# Reshaping a helical minibinder against a phage tail assembly protein

The starting design was a 93-residue minibinder, modelled with two of its helices lying against a helical surface of a phage tail assembly protein from Aquibium sp. ELW1220.

Target sequence: MARTVTINLREPIEHDGMVIAEVTVRSPKVRDLRAIDVEAGKDATEFDKGIVMASLLTGIPVEAVEEMGASDFAAVSEAVAGFMQAGAAPSSGAA

Starting binder sequence: DDDDDDDDIRRLMRELLFGLLRAILFAVEEENEEKPDEEIEELIELIERVIKDPNPETFEAAKKKLKMFKDDENPFFRVMLFLVDVLEELDDD

In silico complex, binder last:
């Protein structure tokens, strides 16, 4: 059973003429973690790995993630960290 | 699908959480360049210490500083505090 969190972007982004107003963050799997190392490459900084991570888990291109408002990226990061925390339930976005 | 080695998973999770923490710190650093603030510069240094040398002392110092920003409308500090909390929890095992 895959867990997901949907985040409505405060600052919708436009990429290739398409407007992205929300992203769905899925729970990371080991293959995602390994893919980040490969995708980012041997010279990747921790920052680069964070961007690749967000891209893989939201399904949007790295270029689009880089256009994301910083507060929206922080919300994505919080969702990812919540999936990694043992026993924690995701709680992004108020009802 | 979920039968992966727990130790490998925890190590990869720590690396990614440090990556996320660094990415948010970058955003904080960029905002601070436009309007420098001594409290933010001190926070940046403390977070950098957590990334370089994660231990109970660096975790506690960073969390103490981050809690000073708990009323800030900017979500960066709340998320960084949460990230440090999760990193500390993973390090406890």
């Amino acid at each position: 059973m895959a867990r997901t969190v949907t985040i409505n972007l405060r600052e919708p982004i436009e990429h290739d003429g398409m407007v992205i107003a929300e992203v769905t963050v899925r729970s990371p799997k080991v293959r995602d973690l390994r893919a980040i190392d490969v995708e980012a490459g041997k010279d990747a900084t921790e920052f680069d790995k964070g961007i690749v991570m967000a891209s893989l888990l939201t399904g949007i291109p790295v270029e689009a993630v880089e256009e994301m408002g910083a507060s929206d990226f922080a919300a994505v990061s919080e969702a990812v960290a919540g999936f990694m925390q043992a026993g924690a339930a995701p709680s992004s976005g108020a009802a | 699908d979920d039968d992966d080695d727990d130790d490998d998973i925890r190590r990869l999770m720590r690396e990614l959480l440090f990556g996320l923490l660094r990415a948010i710190l970058f955003a904080v650093e960029e905002e601070n360049e436009e309007k420098p603030d001594e409290e933010i510069e001190e926070l940046i240094e403390l977070i950098e210490r957590v990334i370089k040398d994660p231990n109970p002392e660096t975790f506690e110092a960073a969390k103490k500083k981050l809690k000073m920003f708990k009323d800030d409308e900017n979500p960066f500090f709340r998320v960084m505090l949460f990230l440090v909390d999760v990193l500390e929890e993973l390090d406890d095992d």

Binder helix 1 laid a largely hydrophobic stripe, from I9 to F26, across target residues including V30, L33, F47, M53, F73, V80 and M84. Binder helix 4 ran along the target from A70 to Q85, contributing F76, V79, F82 and V86. Its R78 formed a salt bridge with target E78, and its E89 hydrogen-bonded to target Q85.

However plausible they look, all the structures and binding effects here were computed rather than measured. Each variant was made from the incumbent, the best design up to that point, and compared with it.

## 1. V86A

The sequence containing V86A was predicted to bind the target more loosely. Binder V86 had rested against target Q85, and with alanine there the complex could not be modelled reliably. The two lost methyl groups presumably helped helix 4 sit against the target. The starting design remained the incumbent.

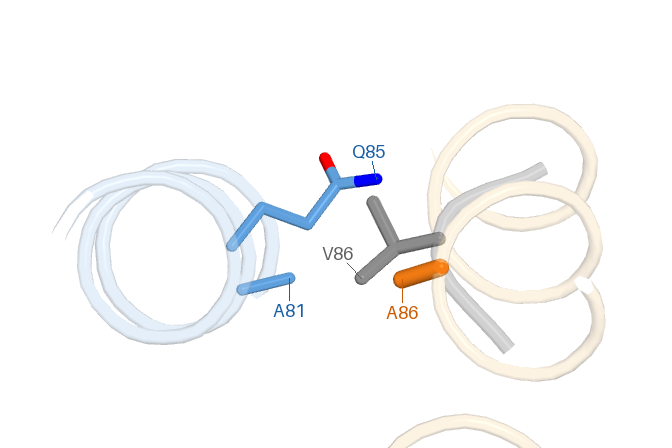
V86A beside target A81 and Q85, with the old side chain in gray, the new one in orange and target residues in blue. The close-ups each come from a single predicted structure, whose polar contacts are dashed; the discussion ignores those that don't recur across predictions.

## 2. L20V/R78L

For L20V/R78L, the computed result was a loss relative to the incumbent, and the pair was dropped. Binder L20 had reached target F73, S77 and V80, while binder R78 paired with target E78. The variant had no dependable placement. Valine shortens a central hydrophobic side chain and leucine cannot form a salt bridge, so either mutation could have been responsible.

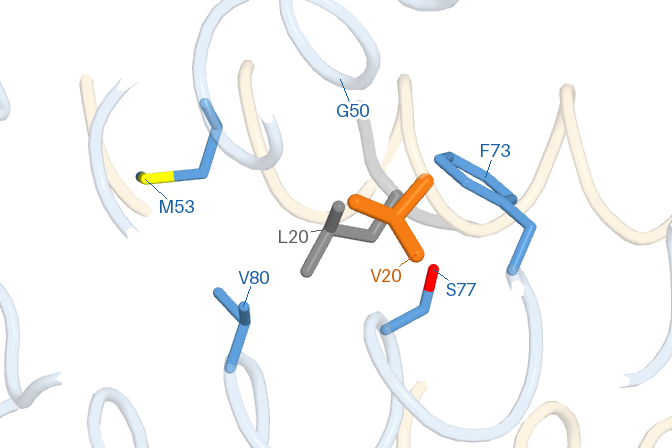
L20V with target G50, M53, F73, S77 and V80.

## 3. D1E/L17N

The D1E/L17N form was predicted to perform worse than the incumbent and was not kept. Binder D1 had made no lasting contact with the target, whereas L17 lay against target A81 and M84. The new binding mode was uncertain. A polar amide on that nonpolar patch seemed the likelier cause, although neither mutation was tested alone.

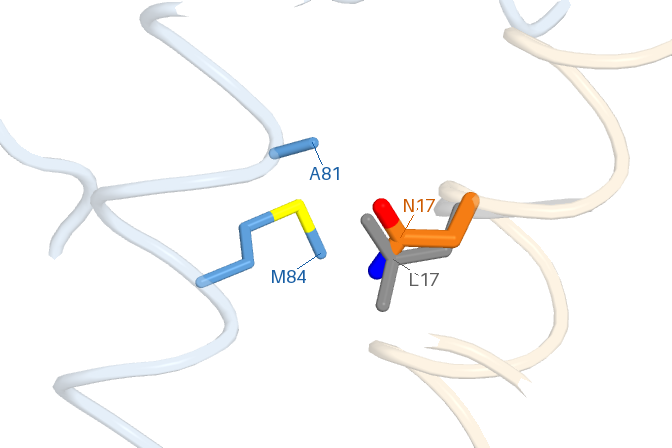
L17N with target A81 and M84.

## 4. D1N/L20M

In predicted binding, D1N/L20M was essentially unchanged, so the incumbent stood. Binder position 1 still had no persistent partner. Methionine at position 20 kept the leucine's contacts with target S77 and V80 but lost F73, suggesting that this site could accept a flexible side chain of similar bulk.

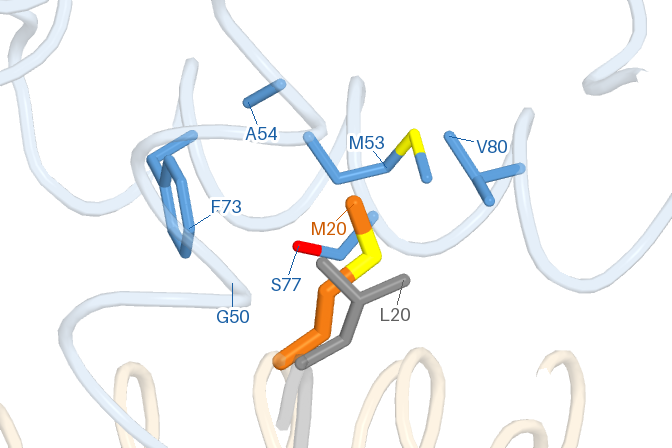
L20M with target G50, M53, A54, F73, S77 and V80.

## 5. L20M

The sequence containing L20M alone was expected to bind about as tightly as the incumbent. Binder M20 again held target S77 and V80, this time exchanging F73 for M53. One hydrophobic contact apparently substituted for another, and the mutation was not adopted at this stage.

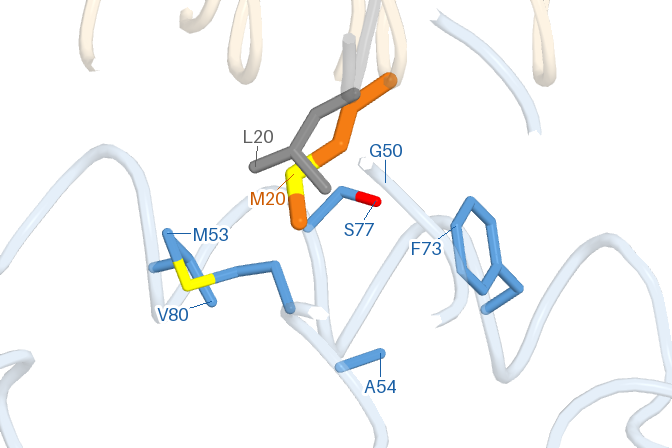
L20M amid target G50, M53, A54, F73, S77 and V80.

## 6. L16I

For L16I, the prediction was a gain over the incumbent. Binder L16 had touched target L33, I36, M53 and M84. Isoleucine retained only M53 and M84, while binder M13 picked up target L33. Moving the side-chain branch closer to the backbone may have let the neighbouring residues settle better, though the contacts alone did not account for the gain. This variant became the incumbent.

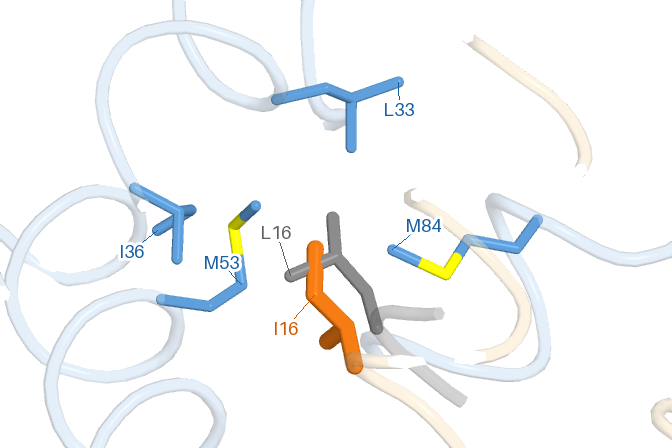
L16I with target L33, I36, M53 and M84.

## 7. E15V/I24R

Against the target, E15V/I24R was predicted to perform far worse than the incumbent, and it was discarded. Binder E15 had sat near the like charge of target D37 but also formed a salt bridge with target K49. Binder I24 had covered target A74. No credible arrangement emerged for the variant. Valine gave up the bridge along with the repulsion, and arginine brought a long, charged side chain to a small nonpolar site; either may have hurt.

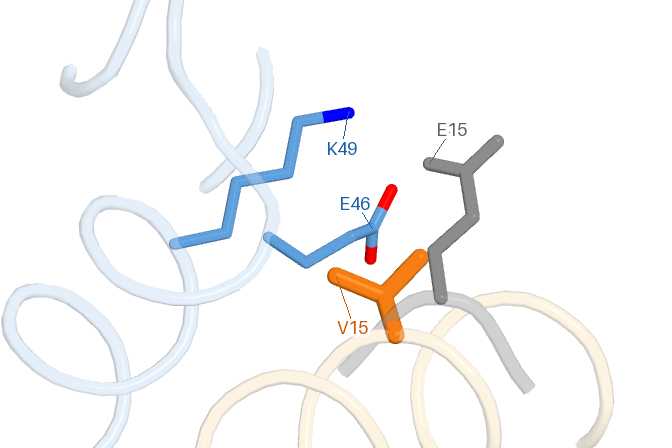
E15V with target E46 and K49.

## 8. M13L/I16D

Computed binding was severely impaired in M13L/I16D, which was also set aside. Binder M13 had contacted target L33 and M84, and I16 had contacted target M53 and M84. The variant could not be positioned with confidence. Burying a carboxylate between methionines would be costly, making aspartate the stronger suspect, but a contribution from M13L could not be excluded.

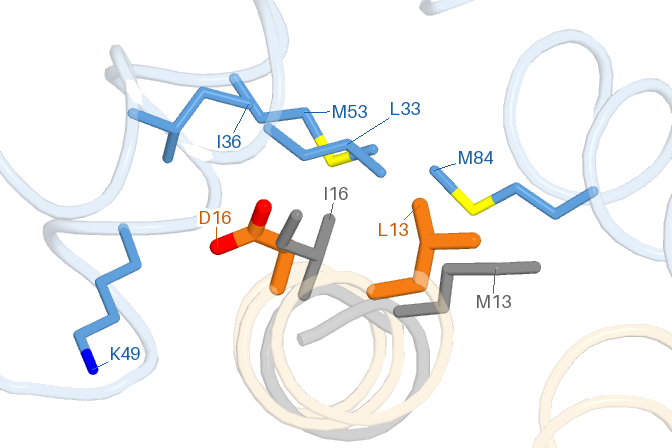
I16D and M13L with target L33, I36, K49, M53 and M84.

## 9. A27G/E89D

The sequence containing A27G/E89D was predicted to bind with much the same tightness, leaving the incumbent in place. Binder position 27 only grazed target A70, as either alanine or glycine. The shorter aspartate at position 89 lost the glutamate's hydrogen bond and close packing with target Q85. That interaction, at the edge of the interface, therefore seemed to contribute little.

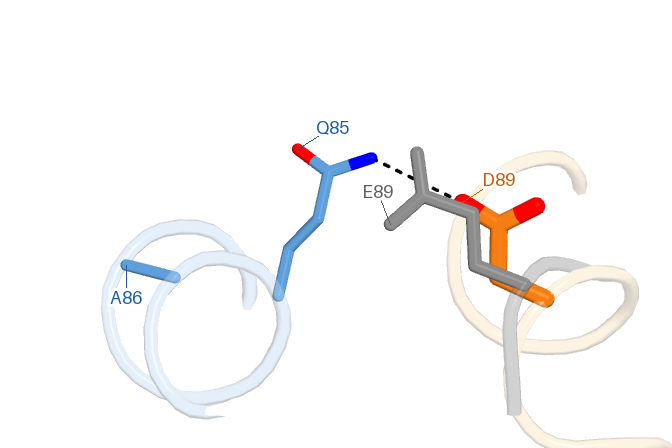
E89D with target Q85 and A86.

## 10. I24T

For I24T, the modelled result was a loss in binding relative to the incumbent, so isoleucine stayed. Binder I24 had sat firmly against target A74, which threonine merely brushed. Threonine keeps the branched shape but is smaller and carries a hydroxyl, and it probably covered the alanine's methyl group less well.

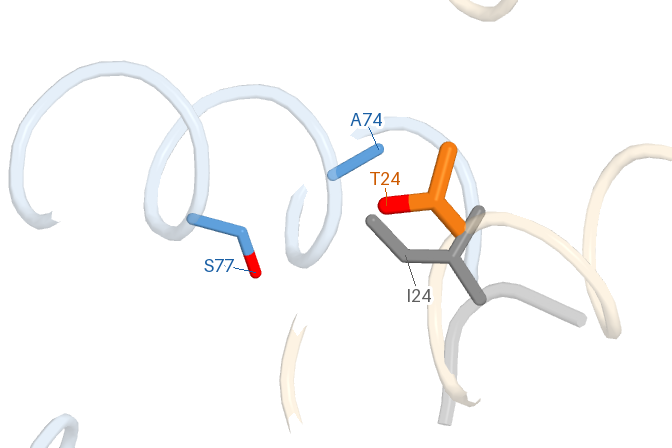
I24T with target A74 and S77.

## 11. L12M/L20M

The L12M/L20M form was predicted to perform far better than the incumbent and replaced it. At binder position 12, methionine kept target L33 and gave up R34. At position 20, it met the same target residues as leucine had: G50, F73, S77 and V80. Binder V86 also gained a contact with target A81.

These modest shifts did not explain so large a change. L20M had been neutral earlier, but that was before L16I arrived a helical turn away. The gain could have come from M12, from M20 in its new surroundings, or from both.

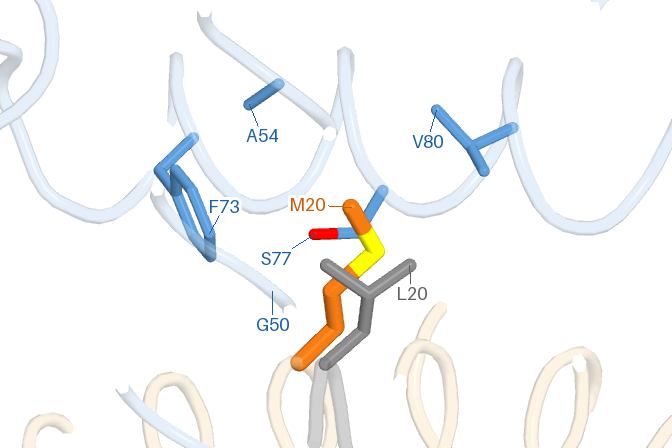
L20M with target G50, A54, F73, S77 and V80.

## 12. R14I/A23I

In predicted binding, R14I/A23I was improved. Binder position 14 made no sustained contact with the target before or after. At position 23, alanine had touched target F47 and F73, and isoleucine extended this to G50 and I51. Meanwhile, binder E89 lost its packing against target Q85. Filling spare hydrophobic space at position 23 was the natural explanation, although an indirect effect of R14I remained possible. Both mutations passed into the new incumbent.

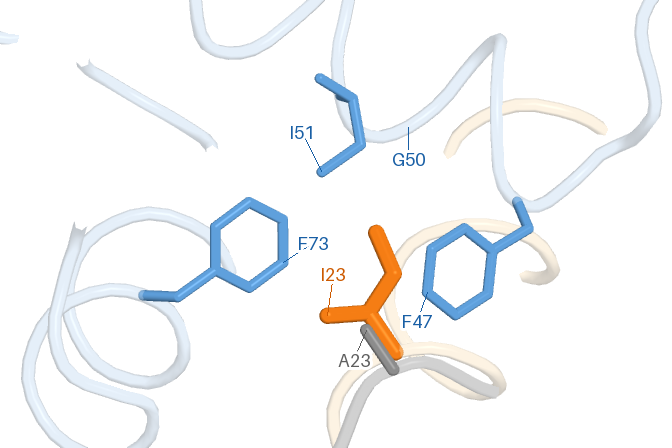
A23I with target F47, G50, I51 and F73.

## 13. F82G

The sequence containing F82G was predicted to bind much more loosely and was rejected. The ring of binder F82 had spread over target E78, A81, G82 and Q85, whereas glycine held no stable contact. The small target alanine and glycine leave a shallow surface well suited to an aromatic ring. Removing the ring probably left that surface bare, and glycine may also have destabilized helix 4.

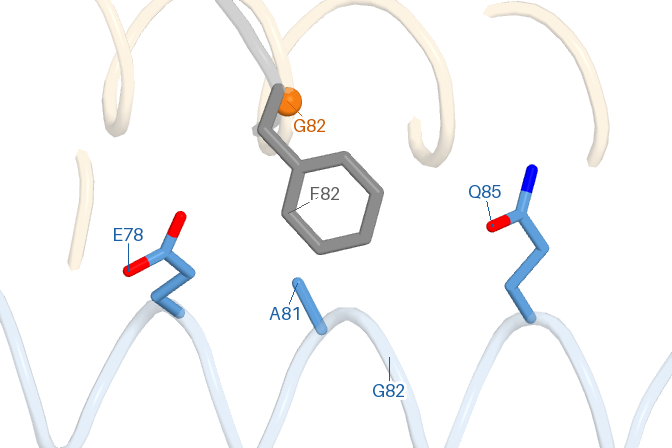
F82G with target E78, A81, G82 and Q85.

## 14. M20I

For M20I, the computed result was a large loss relative to the incumbent, so methionine was retained. Binder M20 had spanned target M53, A54, F73, S77 and V80, but isoleucine reached only M53 and S77. Hydrophobicity alone was evidently insufficient. Taken with the earlier valine-containing variant, this suggested that the site suits the reach of leucine or methionine and accommodates β-branched side chains poorly.

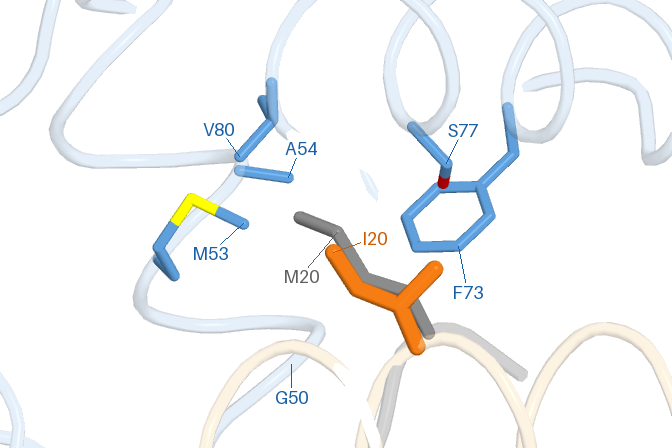
M20I with target G50, M53, A54, F73, S77 and V80.

## 15. I24Y

The I24Y form was predicted to perform far worse than the incumbent and went no further. Binder I24 had fitted against target A74, and the tyrosine variant gave no trustworthy model of the complex. The ring was probably too bulky. Alongside the threonine and arginine variants, this pointed to a site needing a medium-sized, nonpolar side chain.

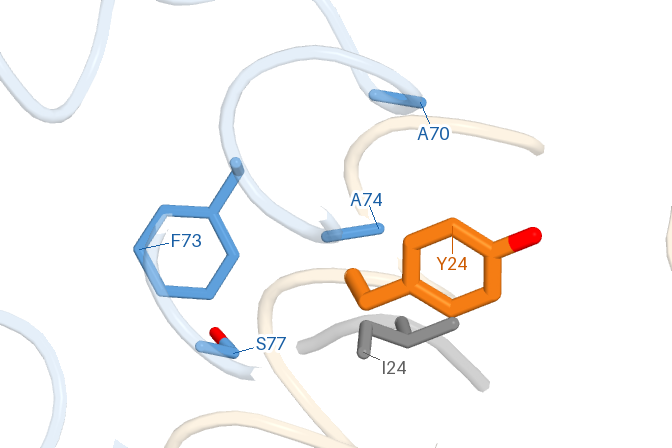
I24Y with target A70, F73, A74 and S77.

## 16. M13I/L17S

Predicted binding was heavily impaired in M13I/L17S, and the incumbent was kept. Isoleucine at binder position 13 preserved the contacts with target L33 and M84. Serine at position 17 lost target A81 and only skimmed M84.

The changes spread further: binder M20 lost target F73 and binder I23 lost target G50, while binder V79 and L83 gained target S77 and A81, respectively. As in the asparagine variant, a polar residue at position 17 looked the likelier cause, though it was not isolated.

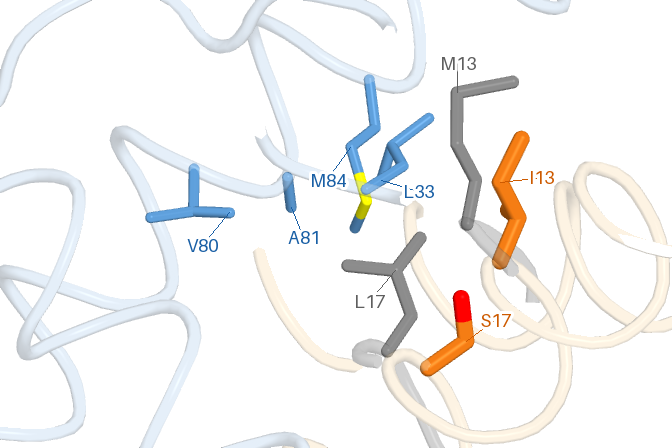
M13I and L17S with target L33, V80, A81 and M84.

## The resulting design

The best design overall was variant 12, carrying L12M/R14I/L16I/L20M/A23I, all in helix 1. It was predicted to bind far better than the starting design, and its interface was modelled with confidence.

Final binder sequence: DDDDDDDDIRRMMIEILFGMLRIILFAVEEENEEKPDEEIEELIELIERVIKDPNPETFEAAKKKLKMFKDDENPFFRVMLFLVDVLEELDDD

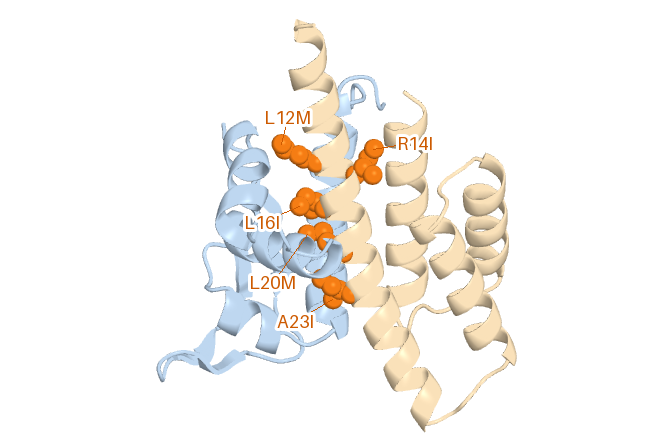
The final complex, with the target in pale blue, the binder in pale orange and side chains that differ from the start as orange spheres.

## What this target wants from a binder

The predictions favored a continuous, carefully shaped hydrophobic face on binder helix 1. In the best design, M12 and M13 met target L33, while I16 and L17 gathered around target M84. Position 20 suited a long, flexible methionine reaching target M53, F73 and V80. Isoleucine suited position 23, beside target F47 and I51, and position 24, over target A74.

On binder helix 4, the predictions favored an aromatic ring at position 82 over target A81 and G82, with valine rather than alanine at position 86. Salt bridges from binder E15, R22 and R78 to target K49, E46 and E78, respectively, bordered this core, though their individual worth was not established. Binder positions 1, 27 and 89 appeared tolerant of the changes tried.

The models argued against β-branching at binder position 20, polar or oversized residues at 24, and stripping back the side chains at 82 or 86. On the evidence of paired mutations, they also disfavored polar or charged residues at 16 and 17.